Q: The target is an ArsR family transcriptional regulator from Ignicoccus, with this sequence: MGTDKTRTWRSRPLAFMIYNLITAKGSVKLSELQESLSYVPPFKDAGISKTELLKALMYLELNGLVHVRRDRSDYIITLLEKAPSQS

The starting binder is a nanobody, numbered sequentially along its chain: QVQLVETGGGLVQPGGSLKLSCAASGSISNIDAMGWYRQAPGKQRELVATMIDDGEILSEDSVKGRFTISRDNAKNTVYLQMNSLKPEDTAVYYCNAKFFTGSGPSYWGQGTQVTVSS

The two are predicted to dock like this:
Amino acid sequence: MGTDKTRTWRSRPLAFMIYNLITAKGSVKLSELQESLSYVPPFKDAGISKTELLKALMYLELNGLVHVRRDRSDYIITLLEKAPSQS
Amino acid sequence: QVQLVETGGGLVQPGGSLKLSCAASGSISNIDAMGWYRQAPGKQRELVATMIDDGEILSEDSVKGRFTISRDNAKNTVYLQMNSLKPEDTAVYYCNAKFFTGSGPSYWGQGTQVTVSS
Repeated sequence: MGTDKTRTWRSRPLAFMIYNLITAKGSVKLSELQESLSYVPPFKDAGISKTELLKALMYLELNGLVHVRRDRSDYIITLLEKAPSQS
Repeated sequence: QVQLVETGGGLVQPGGSLKLSCAASGSISNIDAMGWYRQAPGKQRELVATMIDDGEILSEDSVKGRFTISRDNAKNTVYLQMNSLKPEDTAVYYCNAKFFTGSGPSYWGQGTQVTVSS
């Protein structure tokens, strides 16, 4: 039972990955984001839960990068500010 | 307009417990998520635990198993039961209420200090 290196980056490296996807499109639905991530290692076979996505999105929103709003039975995430530079 | 009032902060020894309460008032019928964030001196504000409208709970890994969020919808109040407190939990704890509809705002309480010190 090894230490799960993919789990270490899932909560915050996941946030950066999601942010990069959103910056490419300007806005996405949660369902579209979940589907897009299902093709990206390490999520390719296991997928990613709605709970993990929402947690990452809440961190992005707390940092002023995105806005999360509900649209019918889905969520829409829109880019608030482009912040590409991080060392 | 939504007003949030936090109570229950204080000074406690390591291993102790506290229960925070946050009561919401005003135009509260459409609040989609209520929960707790914290900010320690010199640190960024971070998520502690929040409950969204379908009953799903999101919590930071460092508090799982020790902190429990619950909600009393009749009182529009969210609670944070904090057990097994550590010095690292010392922070100002802020209540947050979020509306997901439209461009609805996020509302913050004034914060309540939790200090864990031997």

A: All structures and binding outcomes here are computed predictions, not measurements.

Q: Does predicted binding rise with leucine in place of the binder's Glu56, in CDR2, and serine in place of Gly104, in CDR3?

A: Yes, it rises, and this variant becomes the running best. Glu56 hydrogen-bonds to and rests against Thr51 on a target helix, whereas leucine only brushes the target's Lys50, Thr51 and Leu54. Ser104, like the glycine, grazes the target's His67, and framework Leu47 loses its packing against the target's Tyr59. These contacts do not explain the gain.

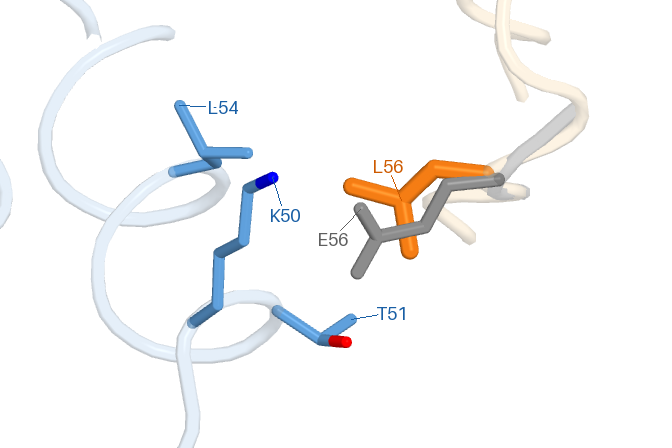
Leucine in place of Glu56 near target Lys50, Thr51 and Leu54, with the old binder overlaid on the new pose, the old side chain gray, the new orange and the target's residues blue. These views use one predicted model apiece and draw its polar contacts as dashes; the text follows the consensus of the predictions, so the two can differ.

Q: Characterise the predicted outcome of phenylalanine in place of Leu58 and alanine in place of Ser59, both in CDR2, with glycine in place of Ser103 in CDR3.

A: Impaired binding, with no reliable placement on the target. In the running best, Leu58 lies against the target's Thr51, Leu54 and Lys55, Ser59 makes a backbone hydrogen bond to that lysine, and Ser103 skims the target's His67. A rigid ring may fit the helix poorly, but the substitutions cannot be separated.

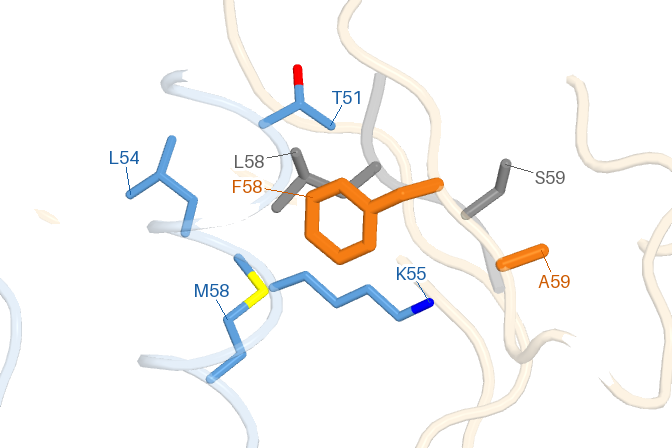
Phenylalanine in place of Leu58 and alanine in place of Ser59, with target Thr51, Leu54, Lys55 and Met58.

Q: How does predicted affinity change with tyrosine in place of Asp53 in CDR2, phenylalanine in place of Leu58, and tyrosine in place of Ser104?

A: Predicted affinity falls sharply, and no dependable pose emerges. Asp53 and Ser104 lightly touch the target's Arg70 and His67, respectively, so large rings replace small polar groups at both sites. Phe58 also recurs, which adds to the suspicion that it is too bulky for the helix without proving it.

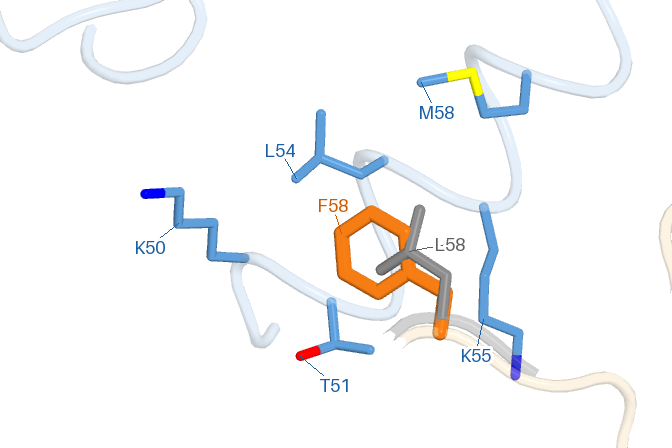
Phenylalanine in place of Leu58, overlaid on the earlier design's pose beside target Thr51, Leu54, Lys55 and Met58.

Q: Classify the variant with tryptophan in place of Phe100 and tyrosine in place of Gly102, both in CDR3, by its predicted effect on affinity.

A: Affinity-enhancing in the prediction, so both substitutions carry forward. Phe100 packs against the target's Met58, Val68, Arg69, Arg70 and Tyr75, and its backbone pairs with that of Arg70. Tryptophan keeps all of this except the Arg70 packing and adds a hydrogen bond to the target's Glu61. Its ring NH can donate a bond that phenylalanine cannot, which plausibly helps.

Tyr102 only grazes the target's Arg69, much as glycine did, while Ser104 now settles against the target's His67. Neither substitution can take sole credit.

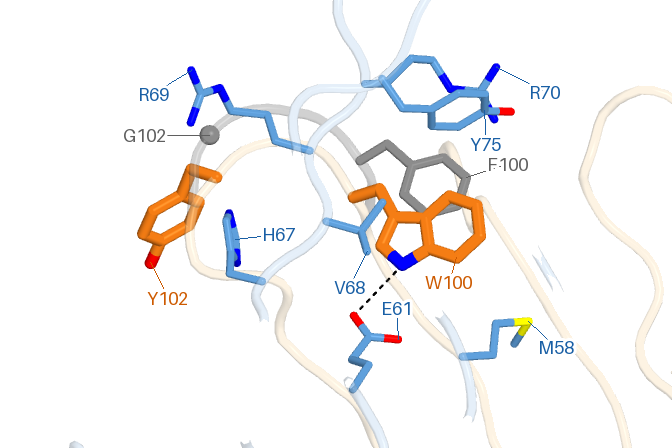
Tryptophan in place of Phe100 and tyrosine in place of Gly102, with target Met58, Glu61, His67, Val68, Arg69, Arg70 and Tyr75.

Q: Predicted to be weaker or stronger: the binder with valine in place of Ser59, threonine in place of Ser103 and asparagine in place of Ser104?

A: Neither, and the running best stands. Val59 keeps the bond to the target's Lys55, which uses the backbone and needs no serine hydroxyl. Thr103 and Asn104 make no lasting contact, giving up Ser103's light touch on the target's His67, Ser104's packing there, and Ser104's hydrogen bond to the target's Val68 backbone. Those contacts therefore seem dispensable.

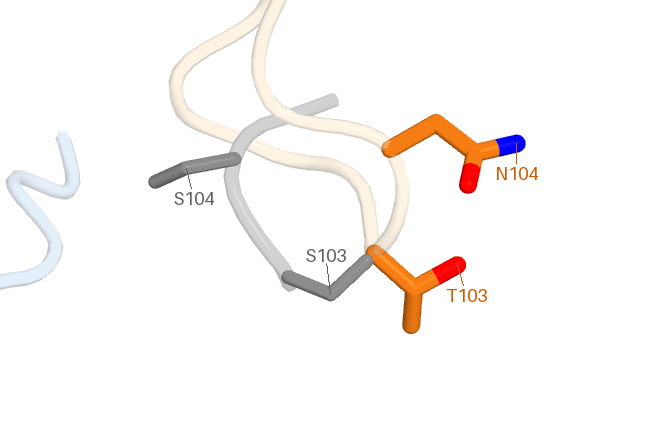
Asparagine in place of Ser104 and threonine in place of Ser103, with the old binder overlaid on the new pose and no target residue near enough to draw.

Q: Is the variant with phenylalanine in place of Leu56 and arginine in place of Ser59 expected to lose or gain affinity relative to the running best?

A: It loses predicted affinity. Phe56 packs against the target's Lys50 and Leu54, where leucine only skimmed the helix, and the binder's Ile52 and Thr101 also gain contacts. Arg59, however, loses the backbone bond to the target's Lys55. Placing a positive charge beside that lysine may outweigh the extra packing.

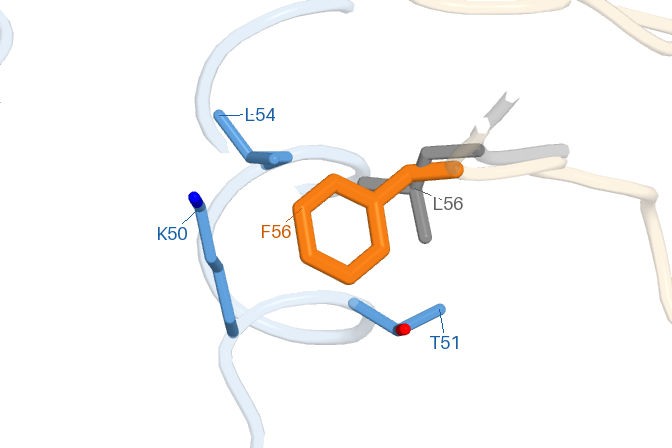
Phenylalanine in place of Leu56, with target Lys50, Thr51 and Leu54.

Q: Does predicted binding rise with glutamate in place of Leu58 and leucine in place of Ser104?

A: No, it falls. Glu58 gains a backbone bond to the target's Lys55 but gives up leucine's packing on the target's Thr51, Leu54 and Met58. Neighbouring Ile57 moves against the helix, and framework Asp61 loses its salt bridge to that lysine. Leu104 keeps only a faint touch on the target's His67. Since losing Ser104's contacts was tolerated before, the likelier cause is a charge on a largely nonpolar patch.

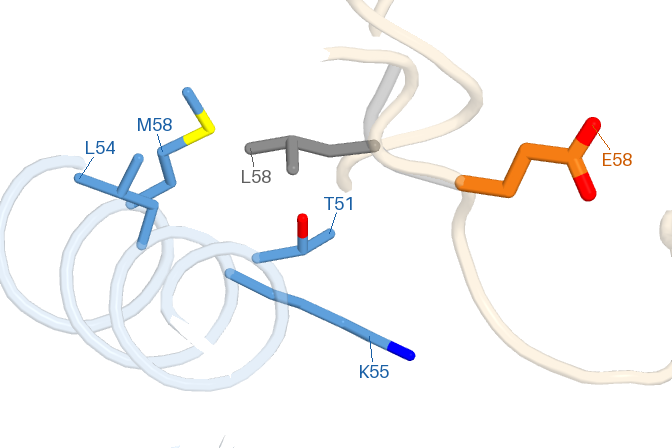
Glutamate in place of Leu58, with target Thr51, Leu54, Lys55 and Met58.

Q: Characterise the predicted outcome of glycine in place of Asp53 and tryptophan in place of Ser59.

A: Impaired binding is predicted. In the running best, Asp53 forms a salt bridge with the target's Arg70, which glycine cannot make. Trp59 retains the backbone bond to the target's Lys55, and the binder's Ile52 gains packing on the target's Leu54. The missing charge pair is a plausible cause, though a looser loop or the bulky tryptophan could contribute.

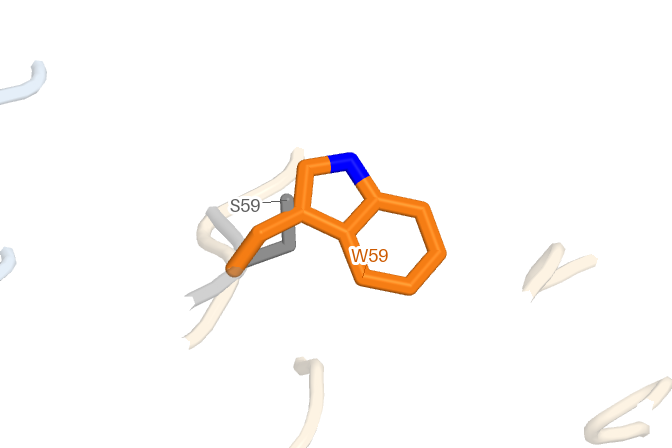
Tryptophan in place of Ser59, with no target residue near enough to draw.

Q: Describe the change in predicted affinity with phenylalanine in place of Tyr102 and glutamate in place of Ser104.

A: Predicted affinity falls steeply, and the binder has no trustworthy pose. Position 102, just touching the target's Arg69, loses only a hydroxyl. Position 104 acquires a negative charge where serine sat against the target's His67 and Val68 backbone. Repulsion from the target's nearby Glu61 is possible, but remains a guess.

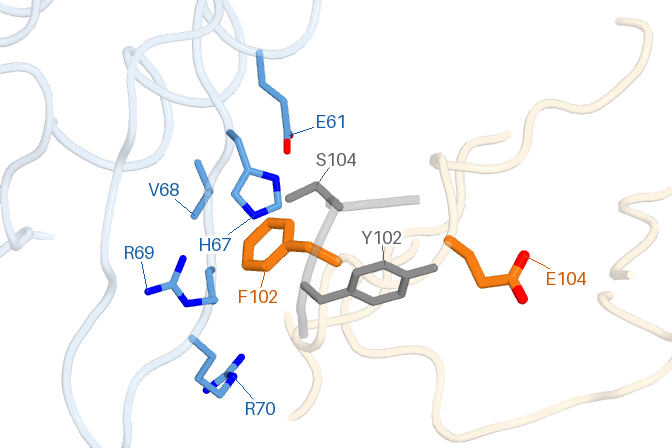
Phenylalanine in place of Tyr102 and glutamate in place of Ser104, overlaid on the earlier design's pose near target Glu61, His67, Val68 and Arg69.

Q: How is the variant with tyrosine in place of Ile52, in CDR2, and glutamine in place of Trp100 classified in the predictions?

A: Strongly affinity-reducing, with a shifted pose. Gln100 merely brushes the target's Arg70, losing tryptophan's broad packing, its bond to the target's Glu61 and the backbone pairing. The binder's Lys98 and Ser104 lose packing too. Tyr52 rests on the target's Tyr75, which isoleucine only grazed, and framework residues reach the target's Met58, but these do not compensate. This suggests that the ring at 100 anchors CDR3 between the target's helix and strand.

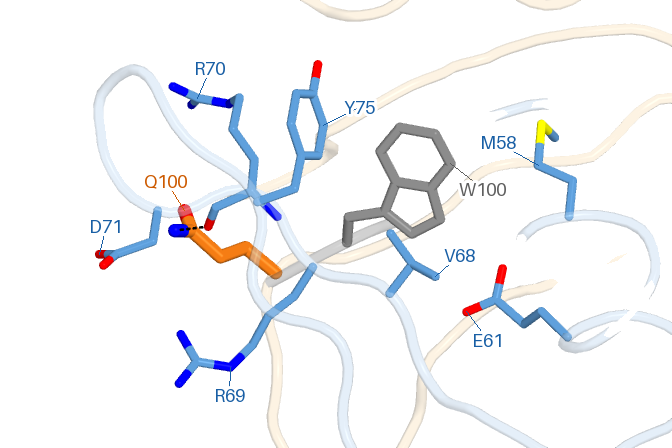
Glutamine in place of Trp100, with target Met58, Glu61, Val68, Arg69, Arg70 and Tyr75.

Q: Weaker or stronger in the model: the binder with leucine in place of Tyr102 and tyrosine in place of Ser103?

A: Weaker, as modelled. Leu102 packs against the target's Arg69, which tyrosine only skimmed, and adds a backbone bond to the target's His67. Tyr103 grazes that histidine just as serine did. The contacts increase, so they do not account for the decline.

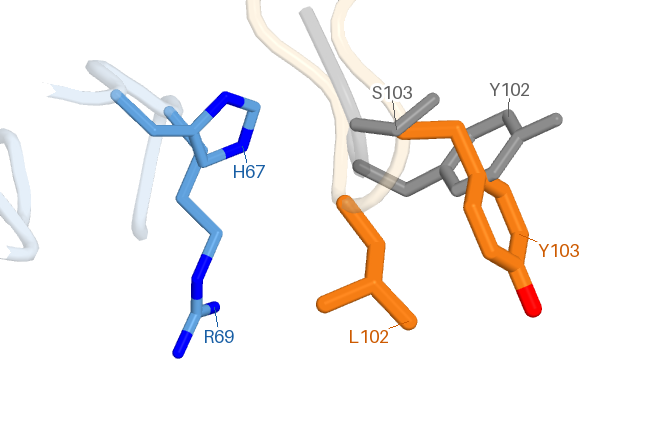
Leucine in place of Tyr102 and tyrosine in place of Ser103, with target His67 and Arg69.

Q: Is affinity predicted to be lost or gained with glutamate in place of Asp32 in CDR1, aspartate in place of Leu58 and arginine in place of Ser103?

A: Much predicted affinity is lost, and the pose moves. Glu32 preserves aspartate's salt bridge to the target's Arg70, while Arg103 gives up a slight touch on the target's His67. Asp58 abandons leucine's packing on the helix, and the target's Lys55 loses its bonds to both Ser59 and Asp61 of the binder. As with glutamate, an acid at 58 appears to unsettle this whole stretch.

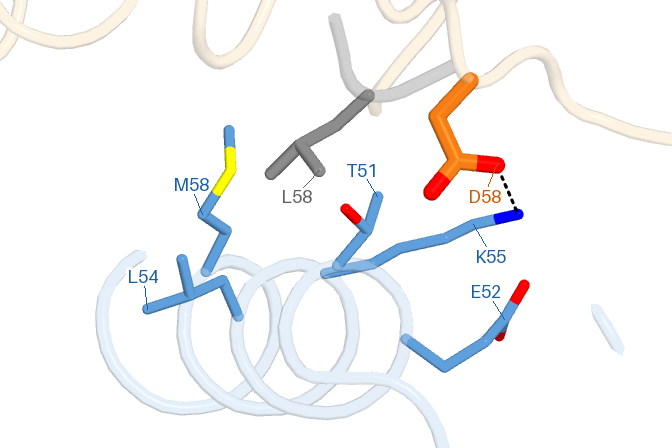
Aspartate in place of Leu58, with target Thr51, Glu52, Leu54, Lys55 and Met58.

Q: Does predicted binding rise with valine in place of Thr50, threonine in place of Asp54 and valine in place of Leu58, all in CDR2?

A: Yes, it rises, making this the running best. Val50 packs on the target's Met58, which threonine hardly reached. Val58 keeps leucine's contacts with the target's Thr51 and Met58, trading its Leu54 for its Lys55. Thr54 has no stable contact, where aspartate brushed the target's Lys50.

The binder's Leu47 and Ile52 also close onto the methionine, and framework Gln44 hydrogen-bonds to the target's Thr8. A snugger nonpolar enclosure of the methionine probably helps, though no substitution is isolated.

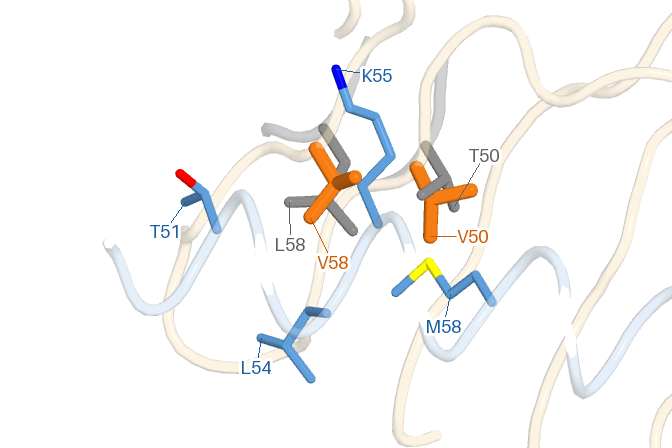
Valine in place of Leu58 and valine in place of Thr50, with target Thr51, Leu54, Lys55 and Met58.

Q: Characterise the predicted outcome of leucine in place of Val50 and histidine in place of Tyr102.

A: Predicted binding is about unchanged, so the running best stays. Leu50 still meets the target's Met58, but the binder's Ile52 and Val58 lose that contact, with Val58 reaching the target's Leu54 instead. Ser59 loses its backbone bond. His102 exchanges tyrosine's packing on the target's Arg69 for a backbone bond to its His67. The gains and losses may roughly cancel.

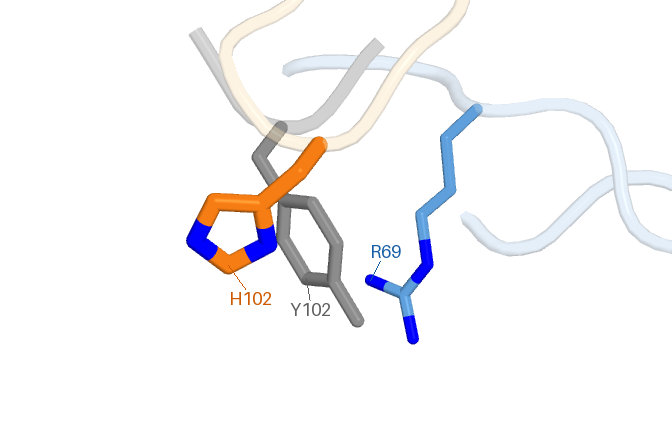
Histidine in place of Tyr102, with target Arg69.

Q: What happens to predicted affinity with arginine in place of Val50, asparagine in place of Ile57 in CDR2, and valine in place of Ser104?

A: Predicted affinity drops far, leaving no credible pose. Arginine brings a long, charged side chain to where Val50 meets the target's Met58, the likeliest problem. Ile57 only skimmed the target's Thr51, although valine at 104 also removes the hydroxyl of a serine bonded to the target's His67 and Val68.

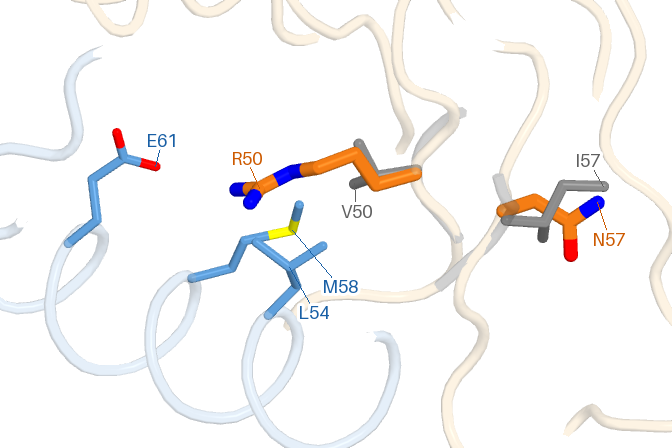
Arginine in place of Val50 and asparagine in place of Ile57, overlaid on the earlier design's pose near target Leu54, Met58 and Glu61.

Q: Classify the predicted effect of tyrosine in place of Leu56, glutamine in place of Val58 and serine in place of Thr101 in CDR3.

A: Strongly affinity-reducing in the prediction, without a settled pose. In the running best, Leu56 packs against the target's Lys50 and Thr51, Val58 lies on the same helix, and Thr101 lightly touches the target's Val68 and Arg69. A polar residue at 58 and a ring at 56 both echo earlier losses, so either could be responsible.

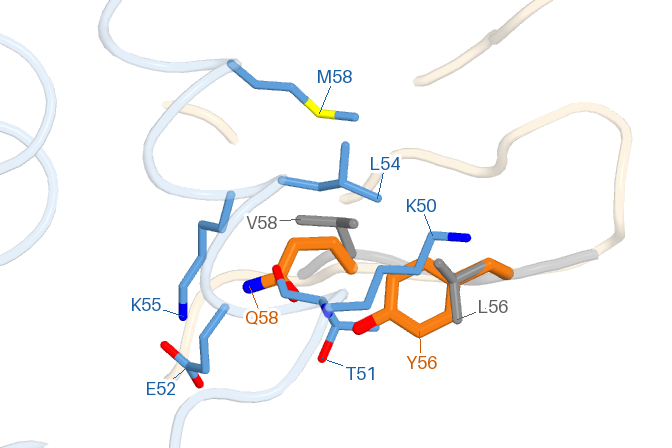
Glutamine in place of Val58 and tyrosine in place of Leu56, overlaid on the earlier design's pose near target Lys50, Thr51, Leu54, Lys55 and Met58.

Q: Which design is best overall?

A: The one carrying Val50, Thr54, Leu56, Val58, Trp100, Tyr102 and Ser104. It is predicted to bind far better than the start, with moderate confidence in its interface.

Its sequence is: QVQLVETGGGLVQPGGSLKLSCAASGSISNIDAMGWYRQAPGKQRELVAVMIDTGLIVSEDSVKGRFTISRDNAKNTVYLQMNSLKPEDTAVYYCNAKFWTYSSPSYWGQGTQVTVSS

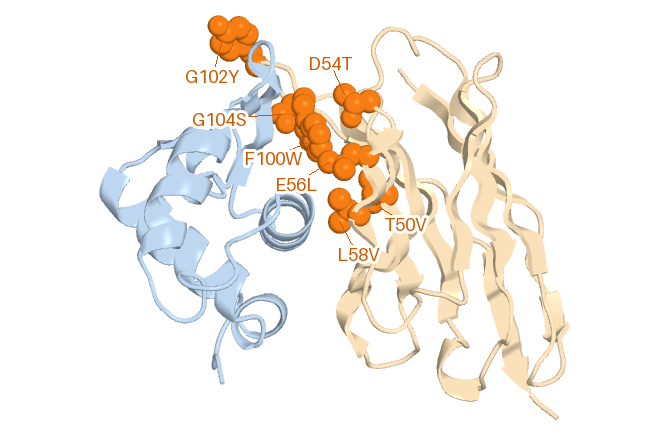
The final complex, with the target pale blue, the binder pale orange and side chains that differ from the start as orange spheres.

Q: What does this target want from a binder?

A: The predictions favor nonpolar cover for the target's helix around Met58. Binder positions 50 and 58 suit valine or leucine, supported by Leu47, Ile52 and Leu56. Framework Tyr37, Arg45 and Trp108 cover the target's Leu62. Position 100 suits a large aromatic, with tryptophan spanning helix and strand, bonding to the target's Glu61 and pairing its backbone with the target's Arg70.

Around this core, the favored design matches charges: binder Asp32 and Asp53 with target Arg70, binder Glu60 with target Arg12, binder Asp61 with target Lys55, and binder Lys98 with target Glu61. Small polar residues suffice at 103 and 104.

The predictions disfavor variants with charged, polar or aromatic residues at 58, rings at 56, arginine at 50 or 59, glutamate at 104, or loss of the acid at 53 or the ring at 100. Each of these comes with other substitutions, so the recurring pattern at position 58 is the best-supported warning.